User: The target is a (2Fe-2S) ferredoxin domain-containing protein from Archangiaceae.

Target sequence: MSDARPVRPPWKSGFVLVCKKCSGNKNLDLRKWLERRLEAEGHDDEVKVLKVSCMDICPKGRVMAVVPPGPEGSPGGCYAVDPLHEREDFYRRVLKLLPEDHPKTH

Starting minibinder: DKKMEELNKELKKFVKKVNKKTGLKFSVEMKGDDIDFKFENKLSSSKKAFVQLAVLMNFFHAKSNGYSLEEALQEAIREIRSILQ

Modelled complex:
């Protein structure tokens, strides 16, 4: 085809990078937990969790993850996440990627 | 999803342009939500991580927000050049 069609990602709002080389906790896969949590709260089409191969920083018992800057100046960052004890706090950080499209929120 | 396969093709083209402009030799492969880089260059681990993030953050941020890939490319190149000097 002479015209390349535009390709948009399947997510509307953002992405999170999770290092797949960090073992973290063998009984809890941070990526899968994040995906399930996003889906359970209806955000699975808004934010995509991507696995990446090389962060070269793998603190023991933690998983390196990167959150891009969000809307309205919400800063991103690079985090060493304890998947057992810090996953909920990290998830709330990920939620800052969502746009504020309900100004009368609870 | 077929959208992810097309994103892989675009990401590979993006990396090819980065290599051309920076003199690096690395490749990327995206299978579903799994992204792998392979470097031929002798770079420190921290520089490899920086290059991967510069590529992924600029590419996917542009794709997520509908921004120009050309602007994303120039920004990624600028960032990578800053750590190669």

Expert: All structures and outcomes here come from computational prediction, not from an assay.

User: Can A49Q+Q52K be regarded as beneficial for engaging the target?

Expert: No, it is predicted to be inconsequential. Both sit in the binder's second helix. Q49 rests against target M55 as alanine does, while K52 trades glutamine's hydrogen bond to the target's C54 backbone for one to S53. The start remains the baseline.

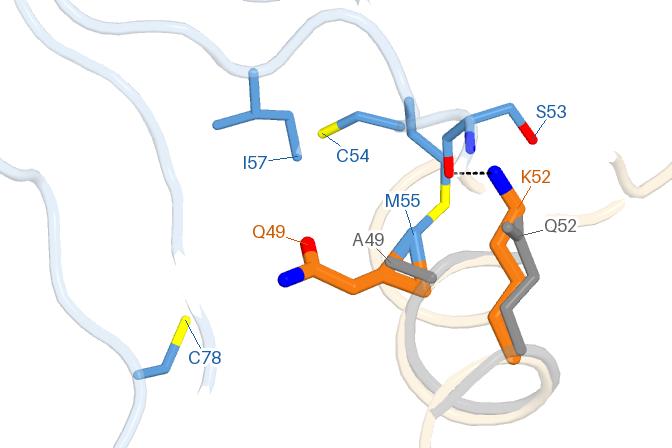
A49Q+Q52K near target S53, C54 and M55, with old side chains gray, new ones orange and target residues blue. Only one of the repeated predictions is pictured each time, with dashes for its possible hydrogen bonds; the text goes by what most predictions agree on, which may be fewer bonds.

User: What would you expect from D34E+S45Q?

Expert: Expect weaker binding, likely. In the baseline, D34 on the binder's second strand forms salt bridges with target K20 and K51, and S45 in the second helix touches target D56. The variant cannot be placed reliably, so the cause is unclear.

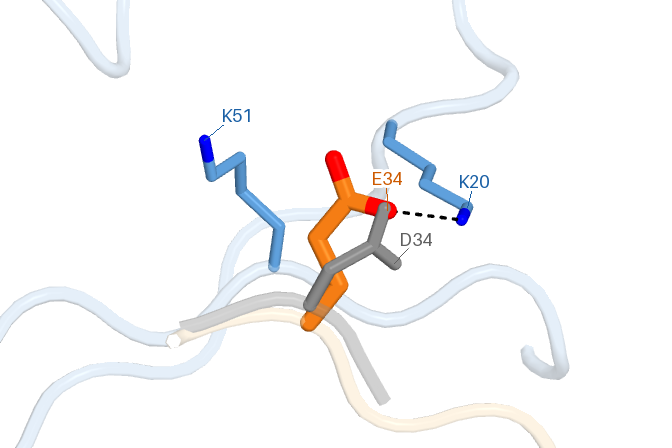
D34E beside target K20 and K51.

User: How does F37Y+L56E affect the favourability of binding?

Expert: It goes down sharply in the prediction, leaving no trustworthy pose. Strand residue F37 ordinarily hydrogen-bonds through its backbone to target S53, and helix residue L56 nestles against target L17 and V52. Burying a charge in that greasy patch is a plausible culprit.

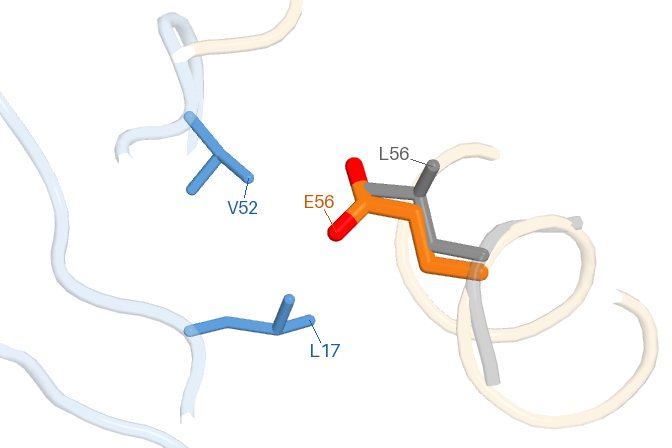
L56E laid onto the earlier pose, near target L17 and V52.

User: Briefly: K3F+S45K and binding?

Expert: Improves it, as modelled, making this the baseline. In the first helix, K3 touches target P10, whereas F3 lies against P9 and W11, good partners for an aromatic ring. K45, like serine, meets target D56. The pose also shifts, bringing binder L53 onto target C78, so credit is hard to assign.

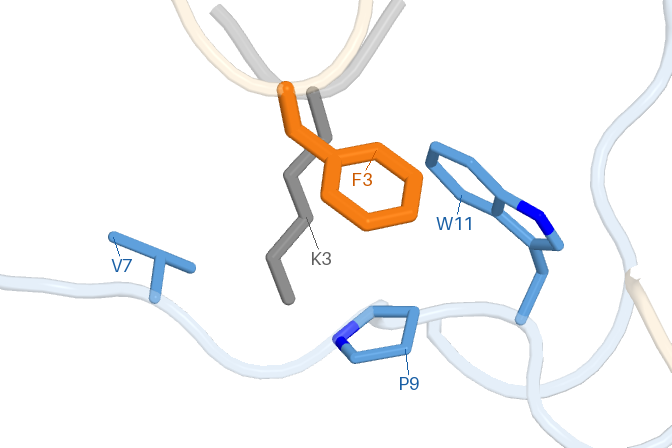
K3F near target V7, P9 and W11, with the old binder laid onto the new pose.

User: Does D36A+N65A improve or worsen binding?

Expert: Neither; it looks neutral in the prediction, and the baseline stays. Strand residue 36 gives up its salt bridge to target K20. Loop residue 65 goes from resting on target P71 to grazing G70 and P71. Either both matter little or their effects cancel.

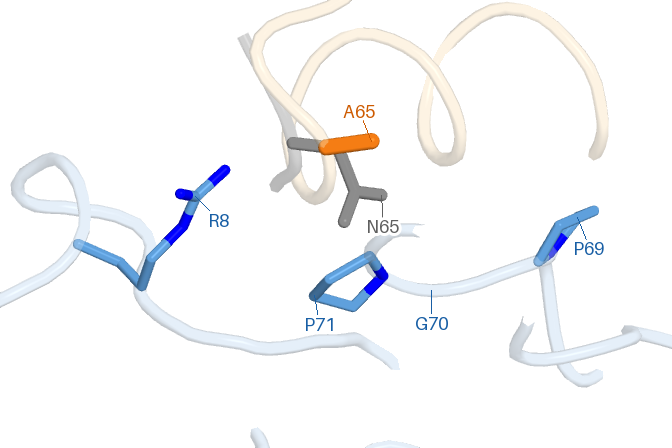
N65A near target P69, G70 and P71.

User: Could M4E+F37D give the binder a tighter hold?

Expert: No, a far looser hold is predicted, with no dependable pose. In the baseline, first-helix M4 leans on target W11, while F37 only brushes S53. Replacing both hydrophobic side chains with acids may cost interface packing or disturb the binder's own fold.

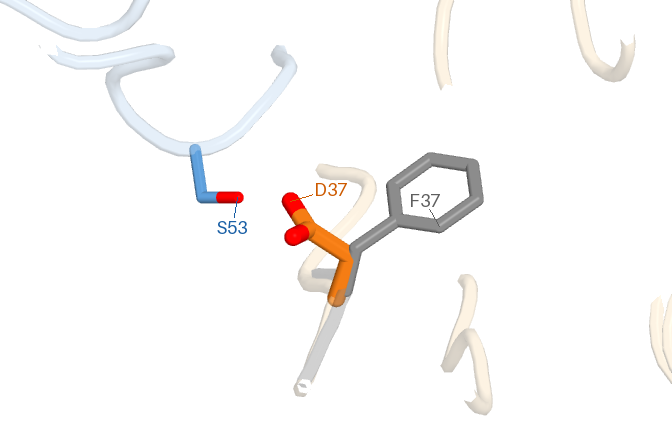
F37D laid onto the earlier pose, beside target S53.

User: Is K48R+N65A beneficial?

Expert: Yes, it is predicted to help, and it becomes the baseline. Second-helix position 48 has no stable target contact with either residue, and A65 again only skims target G70 and P71. Any benefit seems indirect: binder I35 and D36 gain hydrogen bonds to target S53, and binder L56 regains target L17.

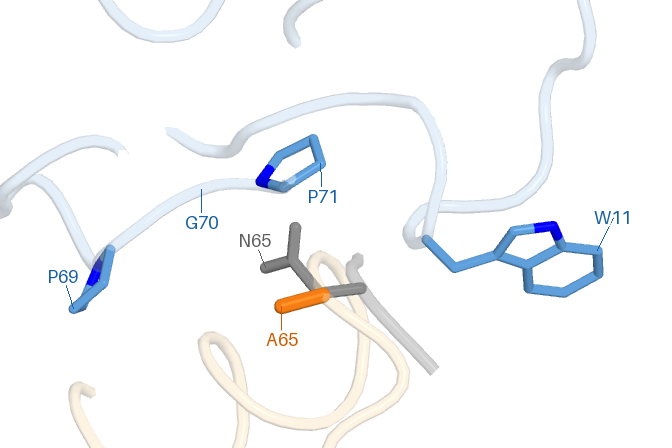
N65A beside target P69, G70 and P71.

User: What should I expect from Q52K+S64A+E71K?

Expert: Expect roughly unchanged binding, so the baseline stands. K52 keeps glutamine's contact with target M55, adding a hydrogen bond to C54's backbone and a salt bridge to D56. Late in the same helix, A64 still touches target F15 but loses serine's bond to P69's backbone, perhaps offsetting that. Third-helix position 71 makes no lasting target contact either way.

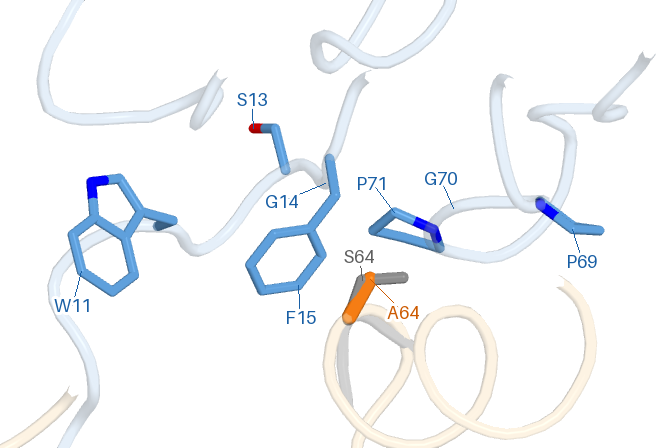
S64A near target F15 and P69.

User: What does Q52K+L53I+L56M do to the favourability of binding?

Expert: It goes up in the model, giving a new baseline. K52 leaves target M55 to bond with C54's backbone and pair with D56, which binder R48 also engages. I53 keeps target M55 and C78 but drops V66. M56 retains target L17 and V52 and adds M55. Since Q52K appears in neutral rounds too, the hydrophobic repacking may be what counts, with flexible methionine reaching further.

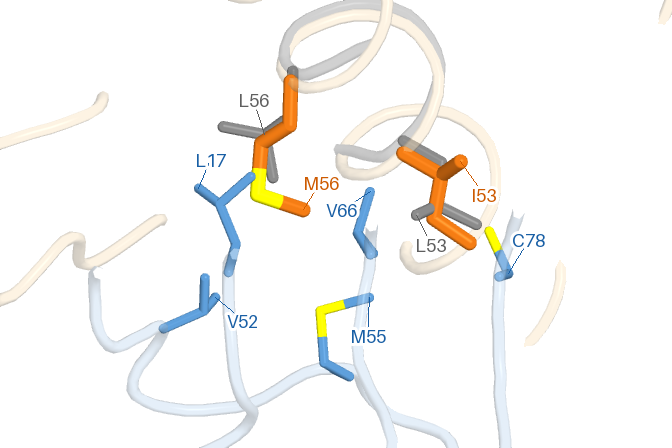
L53I+L56M among target L17, V52, M55, V66 and C78.

User: In short: F3K+H61Y+A65N and binding?

Expert: Impairs it greatly, by prediction. Binder residue 3 moves from target P9 to P10, second-helix Y61 adds target P68 to histidine's P69 contact, and N65 loses target P71. The pose shifts, separating binder I53, M56 and F60 from target C78, M55 and L17, respectively. Losing the ring at 3 may contribute.

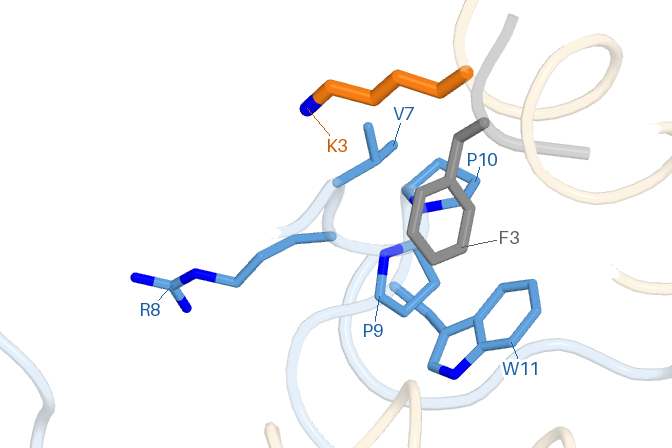
F3K near target P9, P10 and W11.

User: Can you tell me whether F37S+I53K improves or worsens binding?

Expert: Worsens it, computationally. S37 hydrogen-bonds to target S53, which phenylalanine scarcely reaches. But K53 keeps only target C78, losing M55, and binder M56 lets go of target V52 and M55. A charge probably suits this nonpolar cluster poorly.

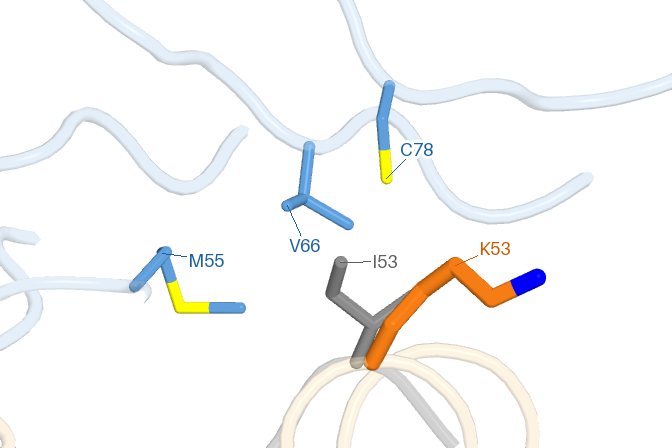
I53K near target M55, V66 and C78.

User: Might D34Q+F60M tighten the hold?

Expert: No, the modelled hold is looser. Q34 still touches target K51 and hydrogen-bonds to K20, but forfeits aspartate's salt bridges. In the second helix, M60 keeps target F15, L17 and P68 while trading L50 for V66. The lost charge, the lost ring or both could be responsible.

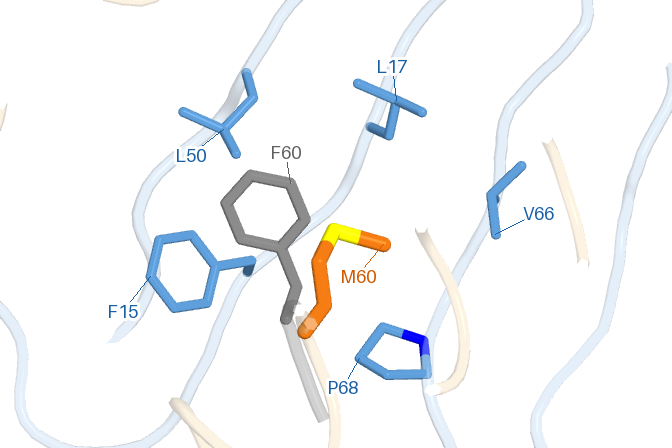
F60M among target F15, L17, L50, V66 and P68.

User: Can F3P+S64A be considered beneficial?

Expert: No, it is predicted to be highly detrimental, and no reliable pose emerges. Baseline F3 touches target P9, while S64 meets F15 and P69's backbone. S64A is tolerated in an earlier combination, so suspicion falls on proline, which removes the aromatic ring and may distort the helix.

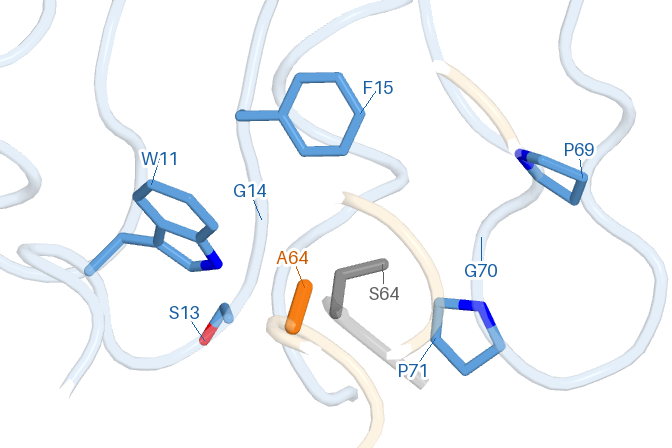
S64A near target F15 and P69.

User: What would you expect with F37W+R48K+S64L?

Expert: Expect weaker binding, probably. W37 gains a backbone hydrogen bond to target S53, and K48 preserves arginine's salt bridge to D56. L64 lies against target G14 and F15 but cannot make serine's bond to P69. Added bulk may be unwelcome, though the contacts show no clear cause.

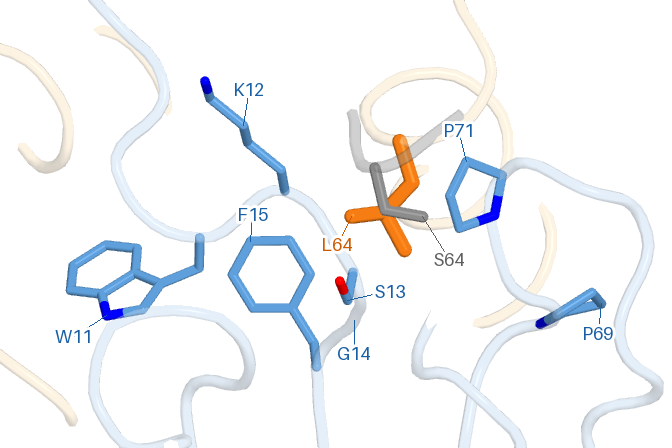
S64L near target G14, F15 and P69.

User: How is the favourability of binding affected by F3P+A65R?

Expert: It goes down steeply, as computed. P3 loses target P9 and merely grazes V7 and R8, while R65 leaves target P71 to bond with S13's backbone. Binder I53, M56 and F60 all shed hydrophobic contacts, as in the round containing F3K, suggesting that F3 helps seat the binder.

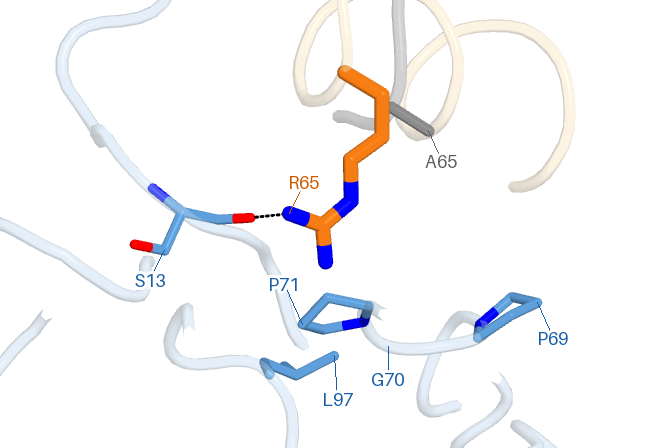
A65R near target S13 and P71.

User: Briefly: K45H+K52R+H61M and binding?

Expert: Impairs it, the model suggests. H45 hydrogen-bonds to target D56, which lysine hardly touches. R52 keeps lysine's bonds to target C54 and D56 and adds M55, and M61 stays on target P69. However, binder R48 stops packing against D56 and M56 loses M55, perhaps through crowding.

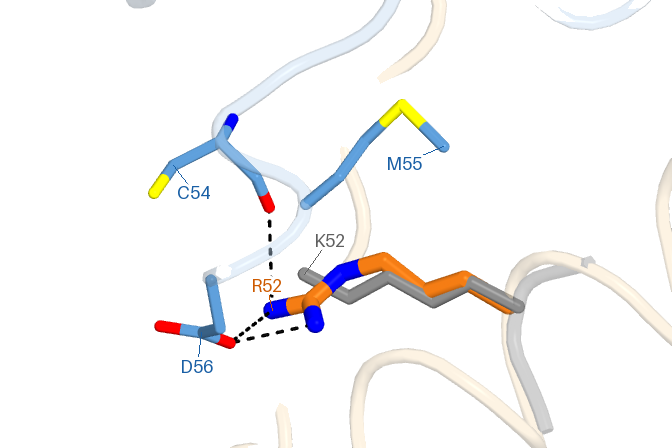
K52R beside target C54, M55 and D56.

User: Does K63W+A65W help or hurt binding?

Expert: It is predicted to hurt. Near the second helix's end, W63 adds target P9 to lysine's F15 contact. W65 spreads beyond target P71 to K12, S13 and G70, while binder S64 loses its bond to target P69. The extra surface brings no benefit, possibly because large rings fit this edge awkwardly.

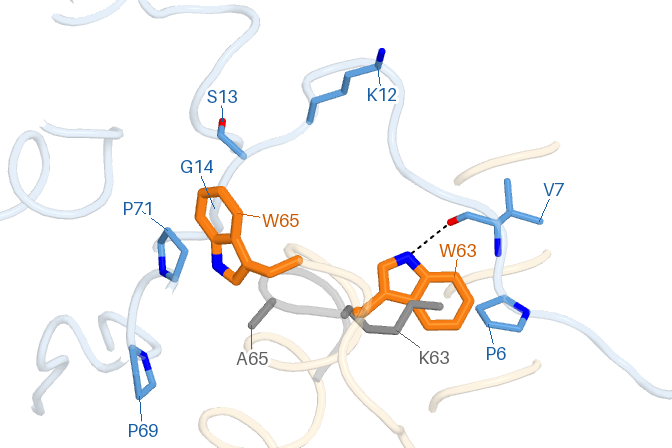
K63W+A65W near target K12, S13 and P71.

User: Could L7H+R48L give a tighter hold?

Expert: No, a looser one is expected. First-helix H7 rests on target W11, whereas leucine just skims F15. L48 still touches target D56 but cannot form arginine's salt bridge, and binder D34 loses its own to target K20. Weaker charge pairing is a plausible reason.

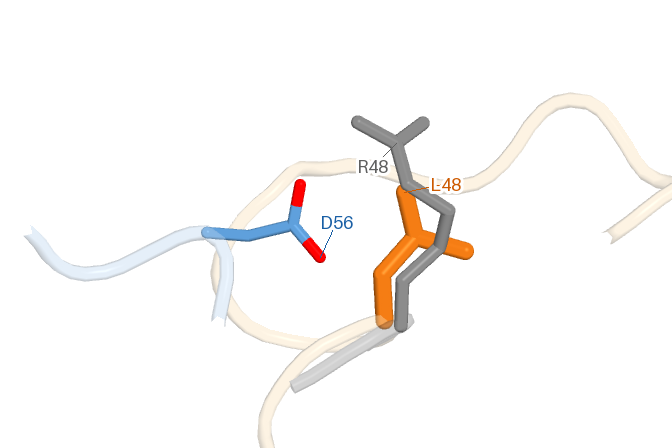
R48L beside target D56.

User: Can D34E+Y67K be regarded as beneficial?

Expert: Yes, it is predicted to be beneficial, and it becomes the baseline. The longer E34 keeps the salt bridges to target K20 and K51 and also touches S53, while binder D33 gains a salt bridge to K51. Loop position 67 has no consistent target contact before or after. D34E fares worse with S45Q on the starting design, so context or the accompanying swap evidently matters.

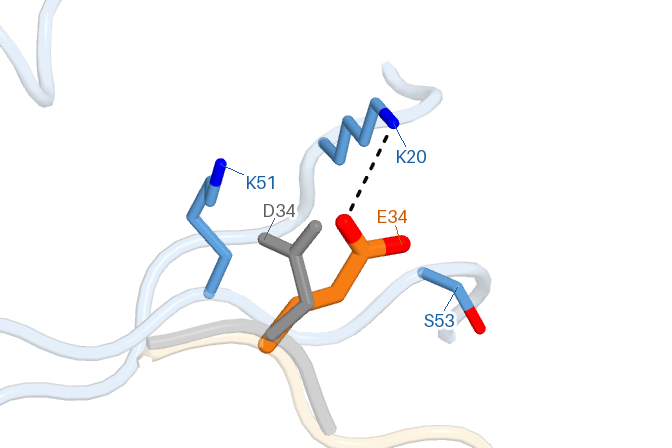
D34E beside target K20, K51 and S53.

User: Which design is best overall?

Expert: This baseline, carrying K3F+D34E+S45K+K48R+Q52K+L53I+L56M+N65A+Y67K. It is predicted to bind far better than the start, with a confidently modelled interface.

Final sequence: DKFMEELNKELKKFVKKVNKKTGLKFSVEMKGDEIDFKFENKLSKSKRAFVKIAVMMNFFHAKSAGKSLEEALQEAIREIRSILQ

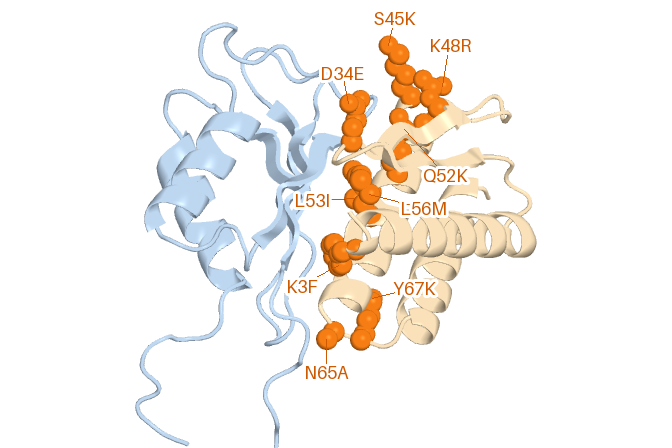
The final complex, with the target pale blue, the binder pale orange and side chains that differ from the start as orange spheres.

User: What does this target want from a binder?

Expert: The predictions favor a nonpolar helix face, with binder I53, M56, M57 and F60 covering target F15, L17, L50, V52, M55, V66, P68 and C78, and an aromatic residue at binder position 3 beside target W11 and F15.

Around that core, they favor backbone pairing of binder D33 and I35 with target K51 and S53, an acid at binder 34 for target K20 and K51, and positive side chains at binder 48 and 52 for target D56. Small residues seem to suit binder 64 and 65.

They disfavor designs with charges at binder 53 or 56, lysine or proline at 3, bulk at 63 to 65, or replacements for F37, which may support the binder's own fold. Because every round combines swaps, each preference remains an inference.